# Point mutations in a minibinder designed against a Stenotrophomonas DUF4304 protein

The target was a DUF4304 domain-containing protein from Stenotrophomonas.

Target sequence: MSMPSQNVNTAKIFGAAAKDAGFLGNTVTRYRDHDKFLLVINHQKSAFGRLFYVNVGLYFREMLDEPLDETAIRGAFKVRTTTPHPHVSWRIENTPGMPAAITQERLDSLVVQNDADELRGTLSLTLGILLTFVAAHADRQALRQLSDARLFSAMILKEV

Starting minibinder sequence: SREVPVEVDVFADDGTPRPTRTIPGVIEGDDLVVTIPLDDDEGITLQNVIASVPVDRSDVSIEVEEGSVTIRFRLLPPQ

Co-folded model of the target and the binder:
Amino acid sequence: MSMPSQNVNTAKIFGAAAKDAGFLGNTVTRYRDHDKFLLVINHQKSAFGRLFYVNVGLYFREMLDEPLDETAIRGAFKVRTTTPHPHVSWRIENTPGMPAAITQERLDSLVVQNDADELRGTLSLTLGILLTFVAAHADRQALRQLSDARLFSAMILKEV
Amino acid sequence: SREVPVEVDVFADDGTPRPTRTIPGVIEGDDLVVTIPLDDDEGITLQNVIASVPVDRSDVSIEVEEGSVTIRFRLLPPQ
């Protein structure tokens, strides 16, 4: 049983790492505009035994009836809003190219150990790897091919 | 129709997690169908819907209604 963190604010650390990586927004949901897609990331608190997640989402602009404004982007990971769910979504540690040592257990252990600097460094590394991946592969056909080849573990909506 | 347990993490509007729920998922042909009742101040993400049977996570549909969300997964063969 993990003890609660006393001094580590994971949402604040996430926000700082996201801002340094060029994400816009000022909530737990941050975004980067790209030419053909919108990249969204989200810090999500967890109940019991897991402390937080970083969710990743892609919206392909050709699949959107209207551009998402900043208010709509805040609803991206809540399936109960008028904002459509991201077309492809995954947990950041499942990004292809992520070191095997970066697991949910590792992230939780950094919080429990109150190691804010190591947590921030780890989040910065994962965001860098995410940006490299989407720069190379954020295309509907490419992501389907990676998923079919079992090289990418993600939730993909049937319309993609 | 056959039912299988599905675990769902639900979150309040402020991101505060609520206790995990177990919802019966209904098998309809080749699909698993999960209808999750949600209050106005509640939400979920697809990553927090955990089926007890193998599903194809790359073939998912979502329907949002008043008071609920219905998620449909294609079933995978047992392994």

All structures and effects on binding described here were computational predictions, not measurements.

## 1. Isoleucine 62 to arginine

Ile62, on the binder's sixth strand, lay against target His85 and Leu157. The arginine candidate ranked worse than its parent, the starting design, and was dropped. Arg62 left both partners and touched target Val79 instead, suggesting that a long, charged side chain suited this largely nonpolar patch poorly.

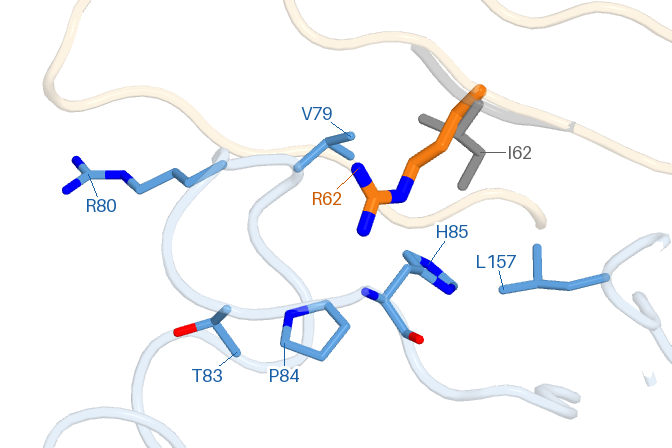
Isoleucine 62 (gray) to arginine (orange), with target residues, including Val79, His85 and Leu157, in blue. Here and below, any dashes link polar atoms that lie close in one sampled model; some don't hold up in repeat predictions, and the text doesn't count them.

## 2. Serine 58 to glutamate

Binder loop residue Ser58 contacted target Ile156 and hydrogen-bonded through its backbone to Arg144. Glutamate was predicted to diminish binding and was not kept. It added a hydrogen bond to target Ser147 but sat near the similarly charged Asp148, and binder Asp59 and Val60 lost their backbone bonds to target Ile156. Repulsion or added bulk may have shifted the loop.

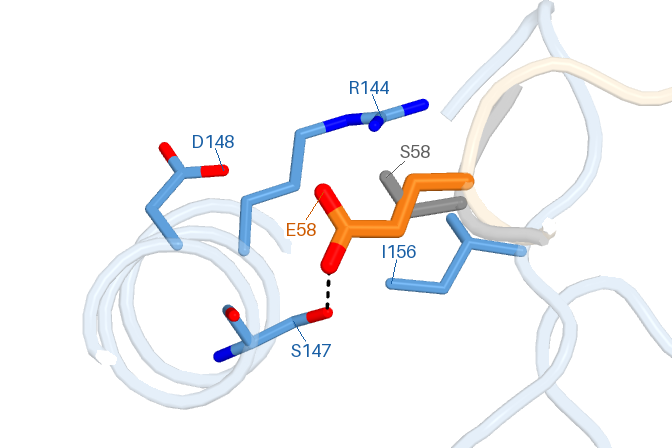
Serine 58 to glutamate, with target Arg144, Ser147, Asp148 and Ile156.

## 3. Asparagine 48 to phenylalanine

Asn48, in a binder loop, formed a hydrogen bond with target Arg91. With phenylalanine there, the candidate ranked about level with the parent, which was retained. The ring rested against target Gln44, Tyr53 and Arg91, and binder Thr45 gained a hydrogen bond to Gln44. These contacts probably just offset the lost polar interaction.

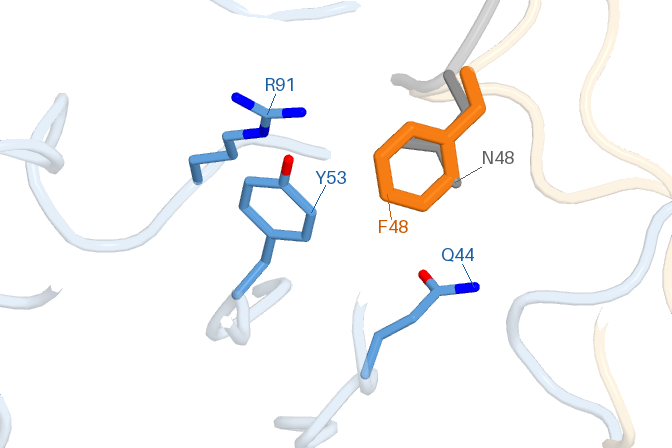
Asparagine 48 to phenylalanine, with target Gln44, Tyr53 and Arg91.

## 4. Aspartate 39 to leucine

The backbone of binder loop residue Asp39 hydrogen-bonded to target Arg80. Leucine was predicted to destabilize the complex severely and was rejected. No reliable binding pose emerged. A backbone contact alone does not explain such sensitivity, although the aspartate may have held the loop in shape in a way a hydrophobic residue could not.

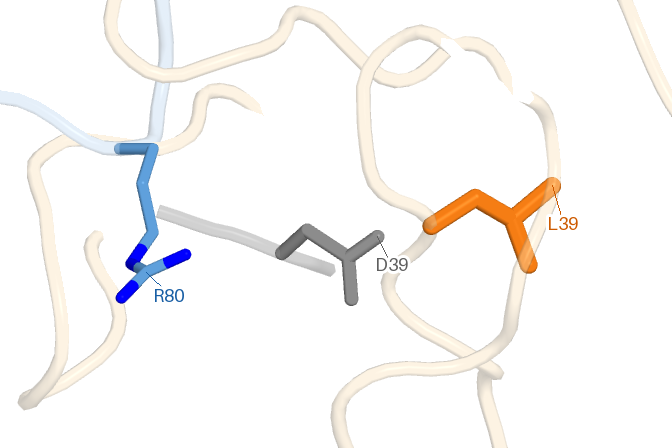
Aspartate 39 to leucine, overlaid on the parent's pose, with target Arg80.

## 5. Glutamine 47 to aspartate

Gln47, in a binder loop, lay against target Trp90 and hydrogen-bonded to the backbone of Ser89. Aspartate left predicted binding essentially unchanged, so the parent stood. Asp47 still engaged both residues and added a backbone bond to target Arg91, while binder Val60 lost contact with target Met155. The shorter polar residue apparently did much the same job.

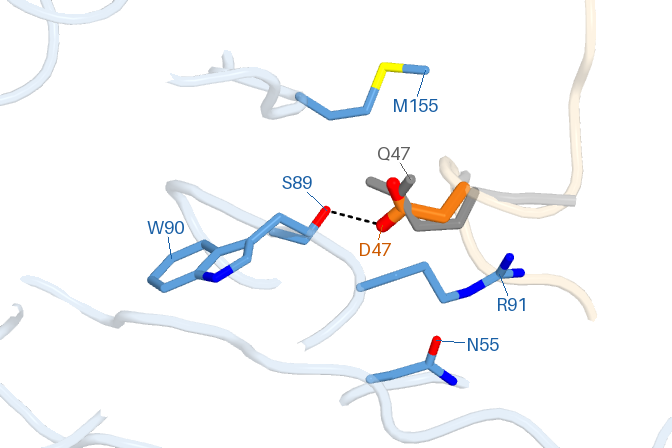
Glutamine 47 to aspartate, with target Ser89, Trp90 and Arg91.

## 6. Glutamate 42 to phenylalanine

On the binder's fourth strand, Glu42 only grazed target Arg80. The phenylalanine candidate ranked worse and was set aside. Phe42 contacted target Val79 and made a backbone bond to Arg80, but binder Ile44 lost its backbone pairing with Val79. That pairing may have been worth more than the added nonpolar contact.

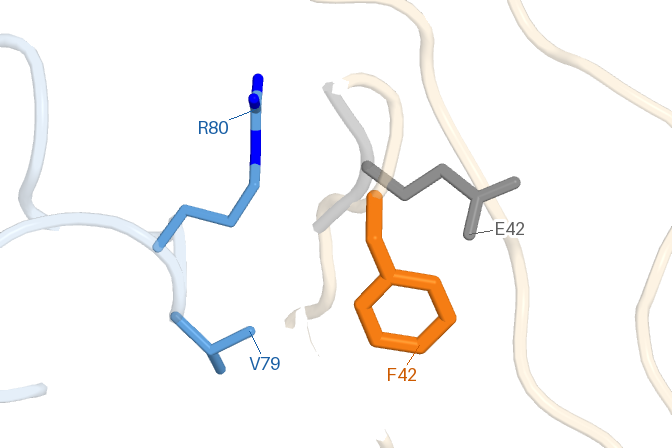
Glutamate 42 to phenylalanine, with target Val79 and Arg80.

## 7. Aspartate 39 to tyrosine

Tyrosine replaced binder Asp39, the loop residue whose backbone bonded to target Arg80. This candidate ranked far worse than the parent and was discarded. As with leucine, the binder could not be placed on the target with confidence. Together, the two mutations suggested that the loop depended on aspartate's small size or negative charge.

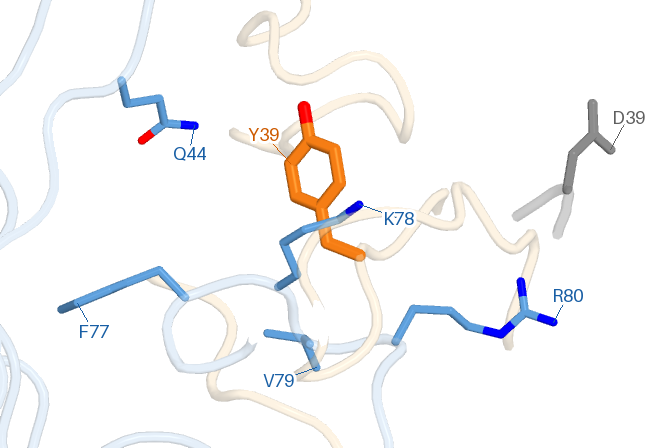
Aspartate 39 to tyrosine, overlaid on the parent's pose, with target Lys78, Val79 and Arg80.

## 8. Isoleucine 44 to proline

Ile44, on the binder's fourth strand, met target Val79 through both packing and a backbone-to-backbone hydrogen bond. Proline was predicted to diminish binding sharply and was not adopted. The candidate had no dependable pose. Proline lacks an amide hydrogen and fits strands poorly, so it probably disrupted the pairing with Val79.

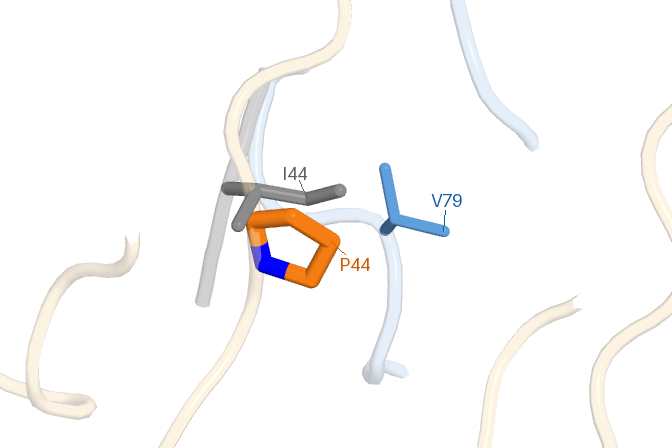
Isoleucine 44 to proline, with target Val79.

## 9. Arginine 57 to tryptophan

Binder loop residue Arg57 rested on target Met155 and paired its backbone with that of Ile156. A large destabilization of the complex was predicted for tryptophan, and the parent was kept. The binder's placement became uncertain, possibly because the broad, rigid indole could not fit beside Met155 while the backbones stayed paired.

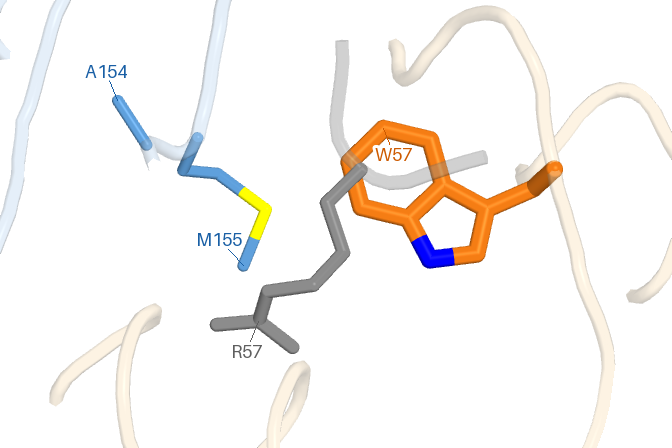
Arginine 57 to tryptophan, overlaid on the parent's pose, with target Ala154 and Met155.

## 10. Serine 58 to proline

Proline took the place of binder Ser58, which touched target Ile156 and made a backbone bond to Arg144. The candidate ranked far worse and went no further. It gave no trustworthy pose. Proline may have constrained the loop unfavorably, which would agree with the glutamate result in pointing to a segment whose shape was easily disturbed.

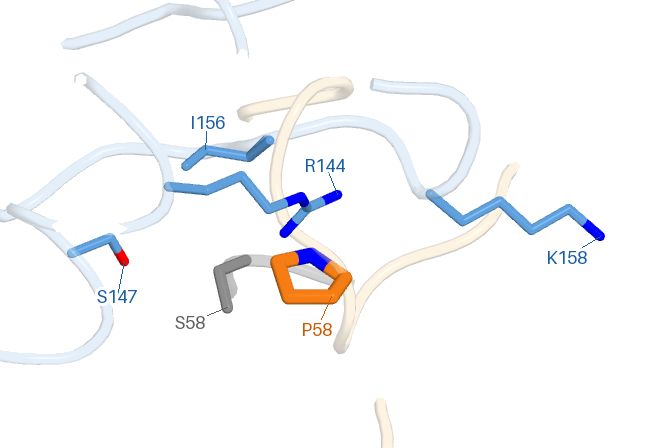
Serine 58 to proline, overlaid on the parent's pose, with target Arg144, Ser147, Ile156 and Lys158.

## 11. Arginine 57 to glutamine

Binder Arg57, with its contact to target Met155 and backbone bond to Ile156, was changed to glutamine. Predicted binding hardly moved, and arginine was retained. Gln57 preserved both interactions, although binder Val60 no longer touched Met155. Set beside tryptophan, this suggested that a slender, flexible side chain mattered more here than positive charge.

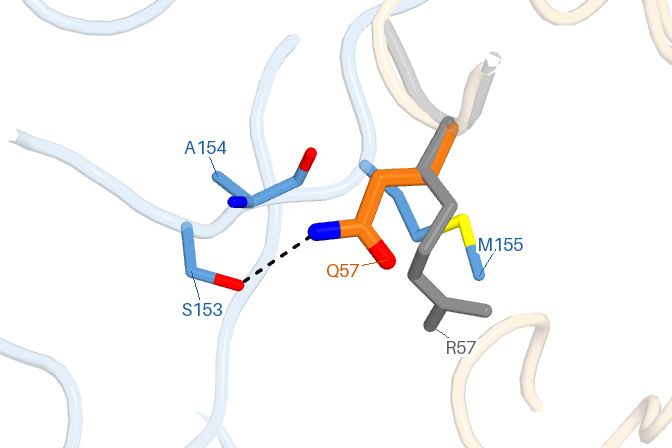
Arginine 57 to glutamine, with target Ser153, Ala154 and Met155.

## 12. Aspartate 40 to asparagine

Asp40, in a binder loop, formed a salt bridge with target Arg80. The candidate bearing its neutral counterpart, asparagine, ranked about the same and did not replace the parent. Asn40 scarcely reached Arg80, while binder Val64 gained contact with that residue and binder Asn48 hydrogen-bonded to target Gln44. The salt bridge was apparently either dispensable or compensated by these contacts.

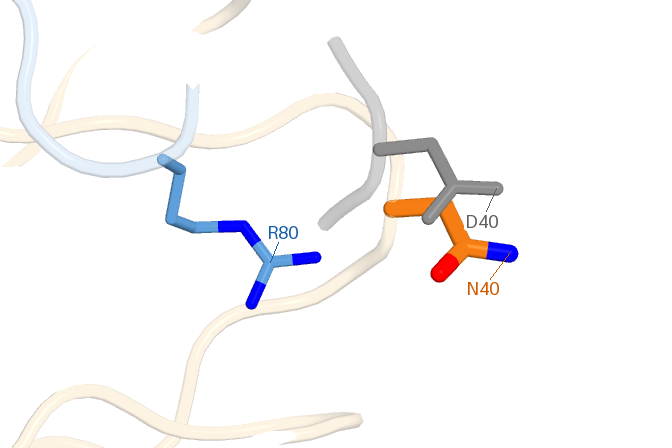
Aspartate 40 to asparagine, with target Arg80.

## 13. Leucine 46 to proline

Binder loop residue Leu46 nestled against target His85 and Met155. Proline was predicted to destabilize the complex greatly and was rejected. No well-defined binding mode remained. Leucine had linked two stretches of the target that lie far apart in sequence, and proline probably lacked that reach while also restricting the backbone.

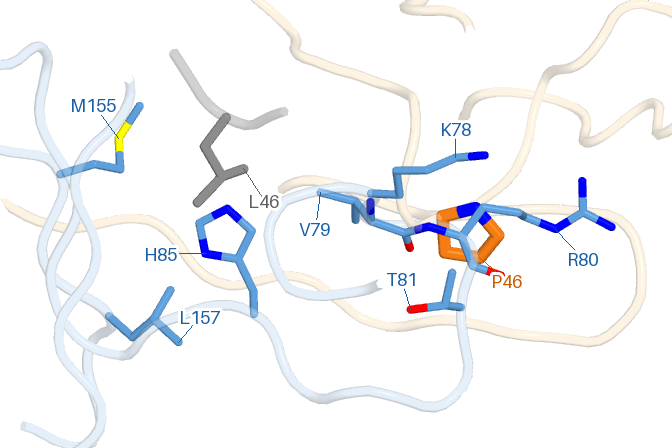
Leucine 46 to proline, overlaid on the parent's pose, with target Val79, His85, Met155 and Leu157.

## 14. Asparagine 48 to aspartate

Binder Asn48, the loop residue hydrogen-bonded to target Arg91, was changed to aspartate. The mutation was predicted to boost binding, and this candidate became the parent. Asp48 formed a salt bridge with Arg91 and a hydrogen bond with target Gln44, though binder Val60 lost contact with target Met155. Aspartate has nearly the shape of asparagine, so the gain likely came from matching the arginine's positive charge, which neither asparagine nor phenylalanine could do.

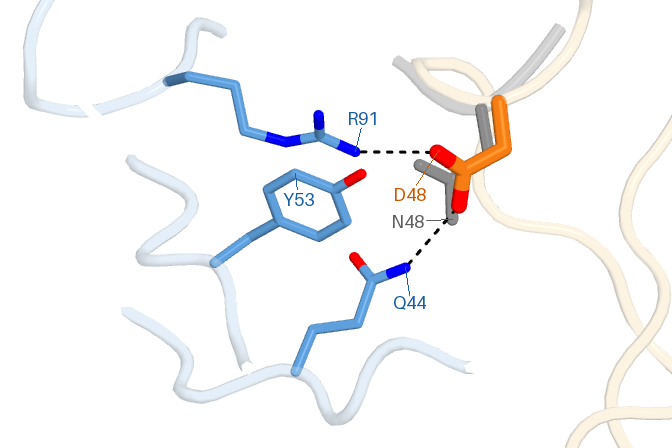
Asparagine 48 to aspartate, with target Gln44, Tyr53 and Arg91.

## 15. Valine 60 to arginine

Val60, on the binder's sixth strand, shared backbone hydrogen bonds with target Ile156 and Lys158. The arginine candidate ranked far worse than the Asp48 parent and was dropped. Its position on the target was unresolved. Valine favors strand geometry, whereas arginine may have crowded the paired backbones or been repelled by nearby target Arg144 and Lys158.

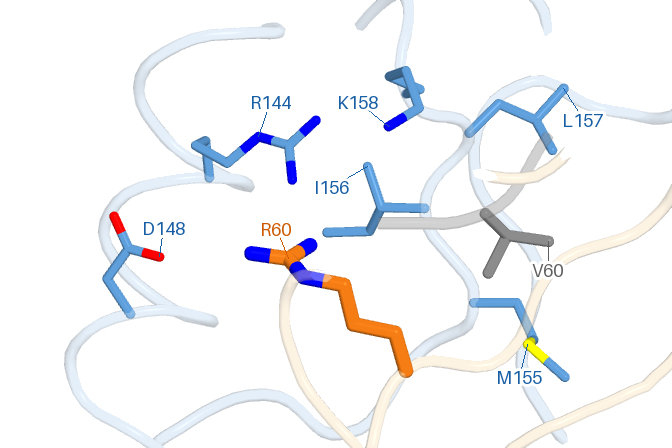
Valine 60 to arginine, overlaid on the parent's pose, with target Arg144, Ile156, Leu157 and Lys158.

## 16. Glycine 43 to tyrosine

Gly43, on the binder's fourth strand, made only marginal contact with target Lys78 and Val79. Tyrosine was predicted to stabilize the complex and was carried forward with Asp48 in the new parent. Tyr43 lay against Lys78, and no contacts were lost elsewhere. An aromatic ring can cover lysine's long hydrocarbon stem and interact with its charge, so it probably used surface that glycine had left open.

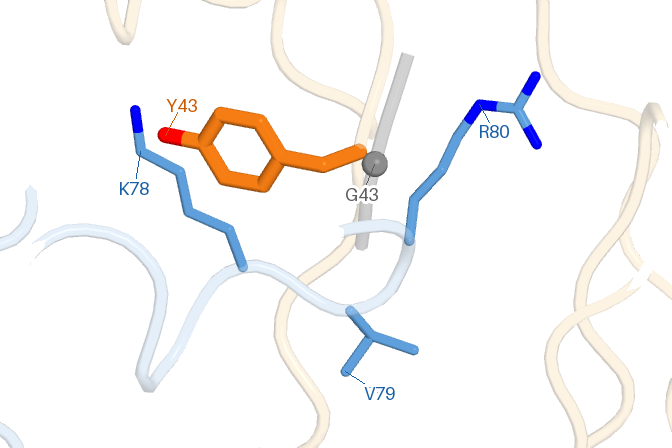
Glycine 43 to tyrosine, with target Lys78, Val79 and Arg80.

## 17. Phenylalanine 11 to tyrosine

In the parent, Phe11 on the binder's first strand touched target Gln44. Tyrosine made no appreciable difference to the ranking and was not kept. Tyr11 maintained the contact and added hydrogen bonds to Gln44 and the backbone of target Lys45. These bonds may only have repaid the cost of separating the polar groups from water.

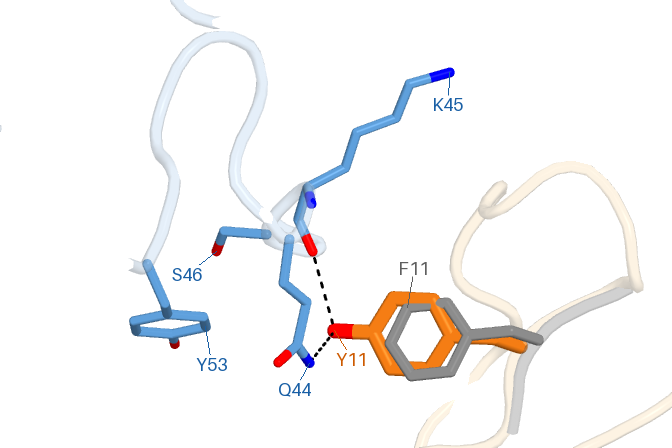
Phenylalanine 11 to tyrosine, with target Gln44, Lys45, Ser46 and Tyr53.

## 18. Serine 52 to glycine

Binder loop residue Ser52 had no persistent contact with the target. Glycine was predicted to be roughly neutral for binding, and the parent stood. Gly52 likewise stayed clear of the target. Binder Asp40 traded its salt bridge with target Arg80 for a backbone bond, and binder Glu42 gained one too, again suggesting that this salt bridge was replaceable.

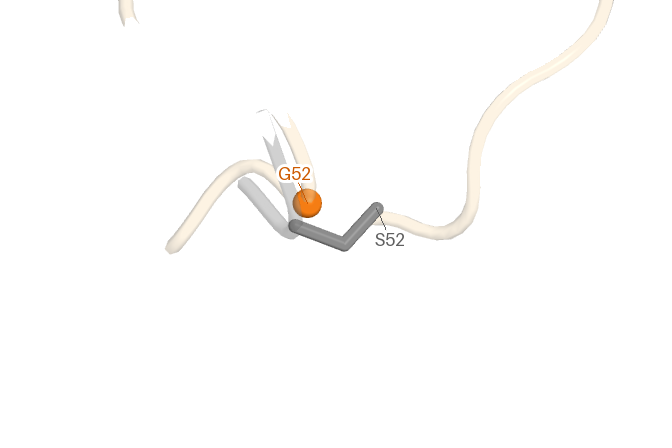
Serine 52 to glycine, with no target residue near enough to be drawn.

## 19. Glutamate 65 to asparagine

Glu65, on the binder's sixth strand, just brushed target Arg80. The asparagine candidate ranked on a par with the parent and was not adopted. Asn65 made no lasting target contact, and binder Ser61 no longer touched target Lys158. Both lost contacts appeared to be peripheral.

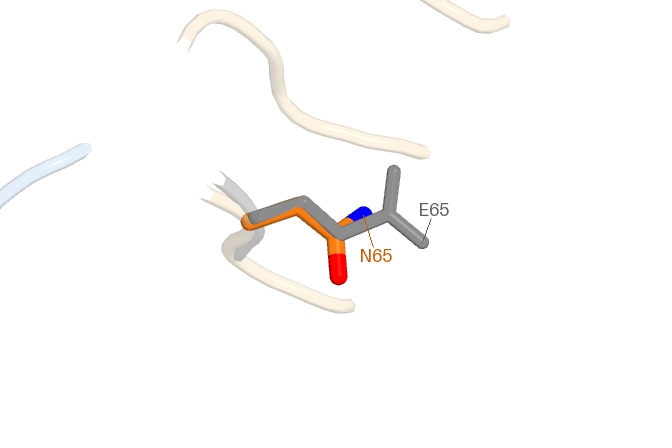
Glutamate 65 to asparagine, with no target residue near enough to be drawn.

## Final design and predicted preferences of the target

The best design was candidate 16, which carried asparagine 48 to aspartate and glycine 43 to tyrosine. It ranked far better than the starting design, and its interface was predicted with confidence.

Final sequence: SREVPVEVDVFADDGTPRPTRTIPGVIEGDDLVVTIPLDDDEYITLQDVIASVPVDRSDVSIEVEEGSVTIRFRLLPPQ

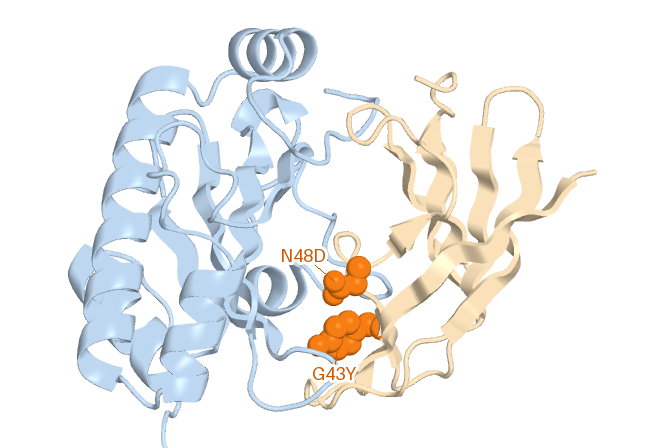
The final complex, with the target in pale blue, the binder in pale orange and binder Tyr43 and Asp48 as orange spheres.

The predictions favored a binder that kept two backbone pairings: Ile44 with target Val79, and Arg57, Asp59 and Val60 with the target segment from Ile156 to Lys158. Hydrophobic binder side chains accompanied them, with Leu46, Ile62 and Phe73 covering the patch formed by target His85, Met155 and Leu157. The gains came from complementing basic target residues, through an aspartate at binder position 48 facing Arg91 and an aromatic ring at position 43 against Lys78.

Elsewhere on the binder, the predictions favored retaining aspartate at 39, serine at 58 and valine at 60. Position 57 accepted either flexible polar residue tested, and positions 40 and 47 accepted an acid or an amide. They disfavored proline at 44, 46 or 58, arginine at 60 or 62, glutamate at 58, and bulky hydrophobic residues at 39, 42 or 57. Extra contacts did not guarantee a better ranking, and candidates that gained them at the expense of backbone pairing ranked worse.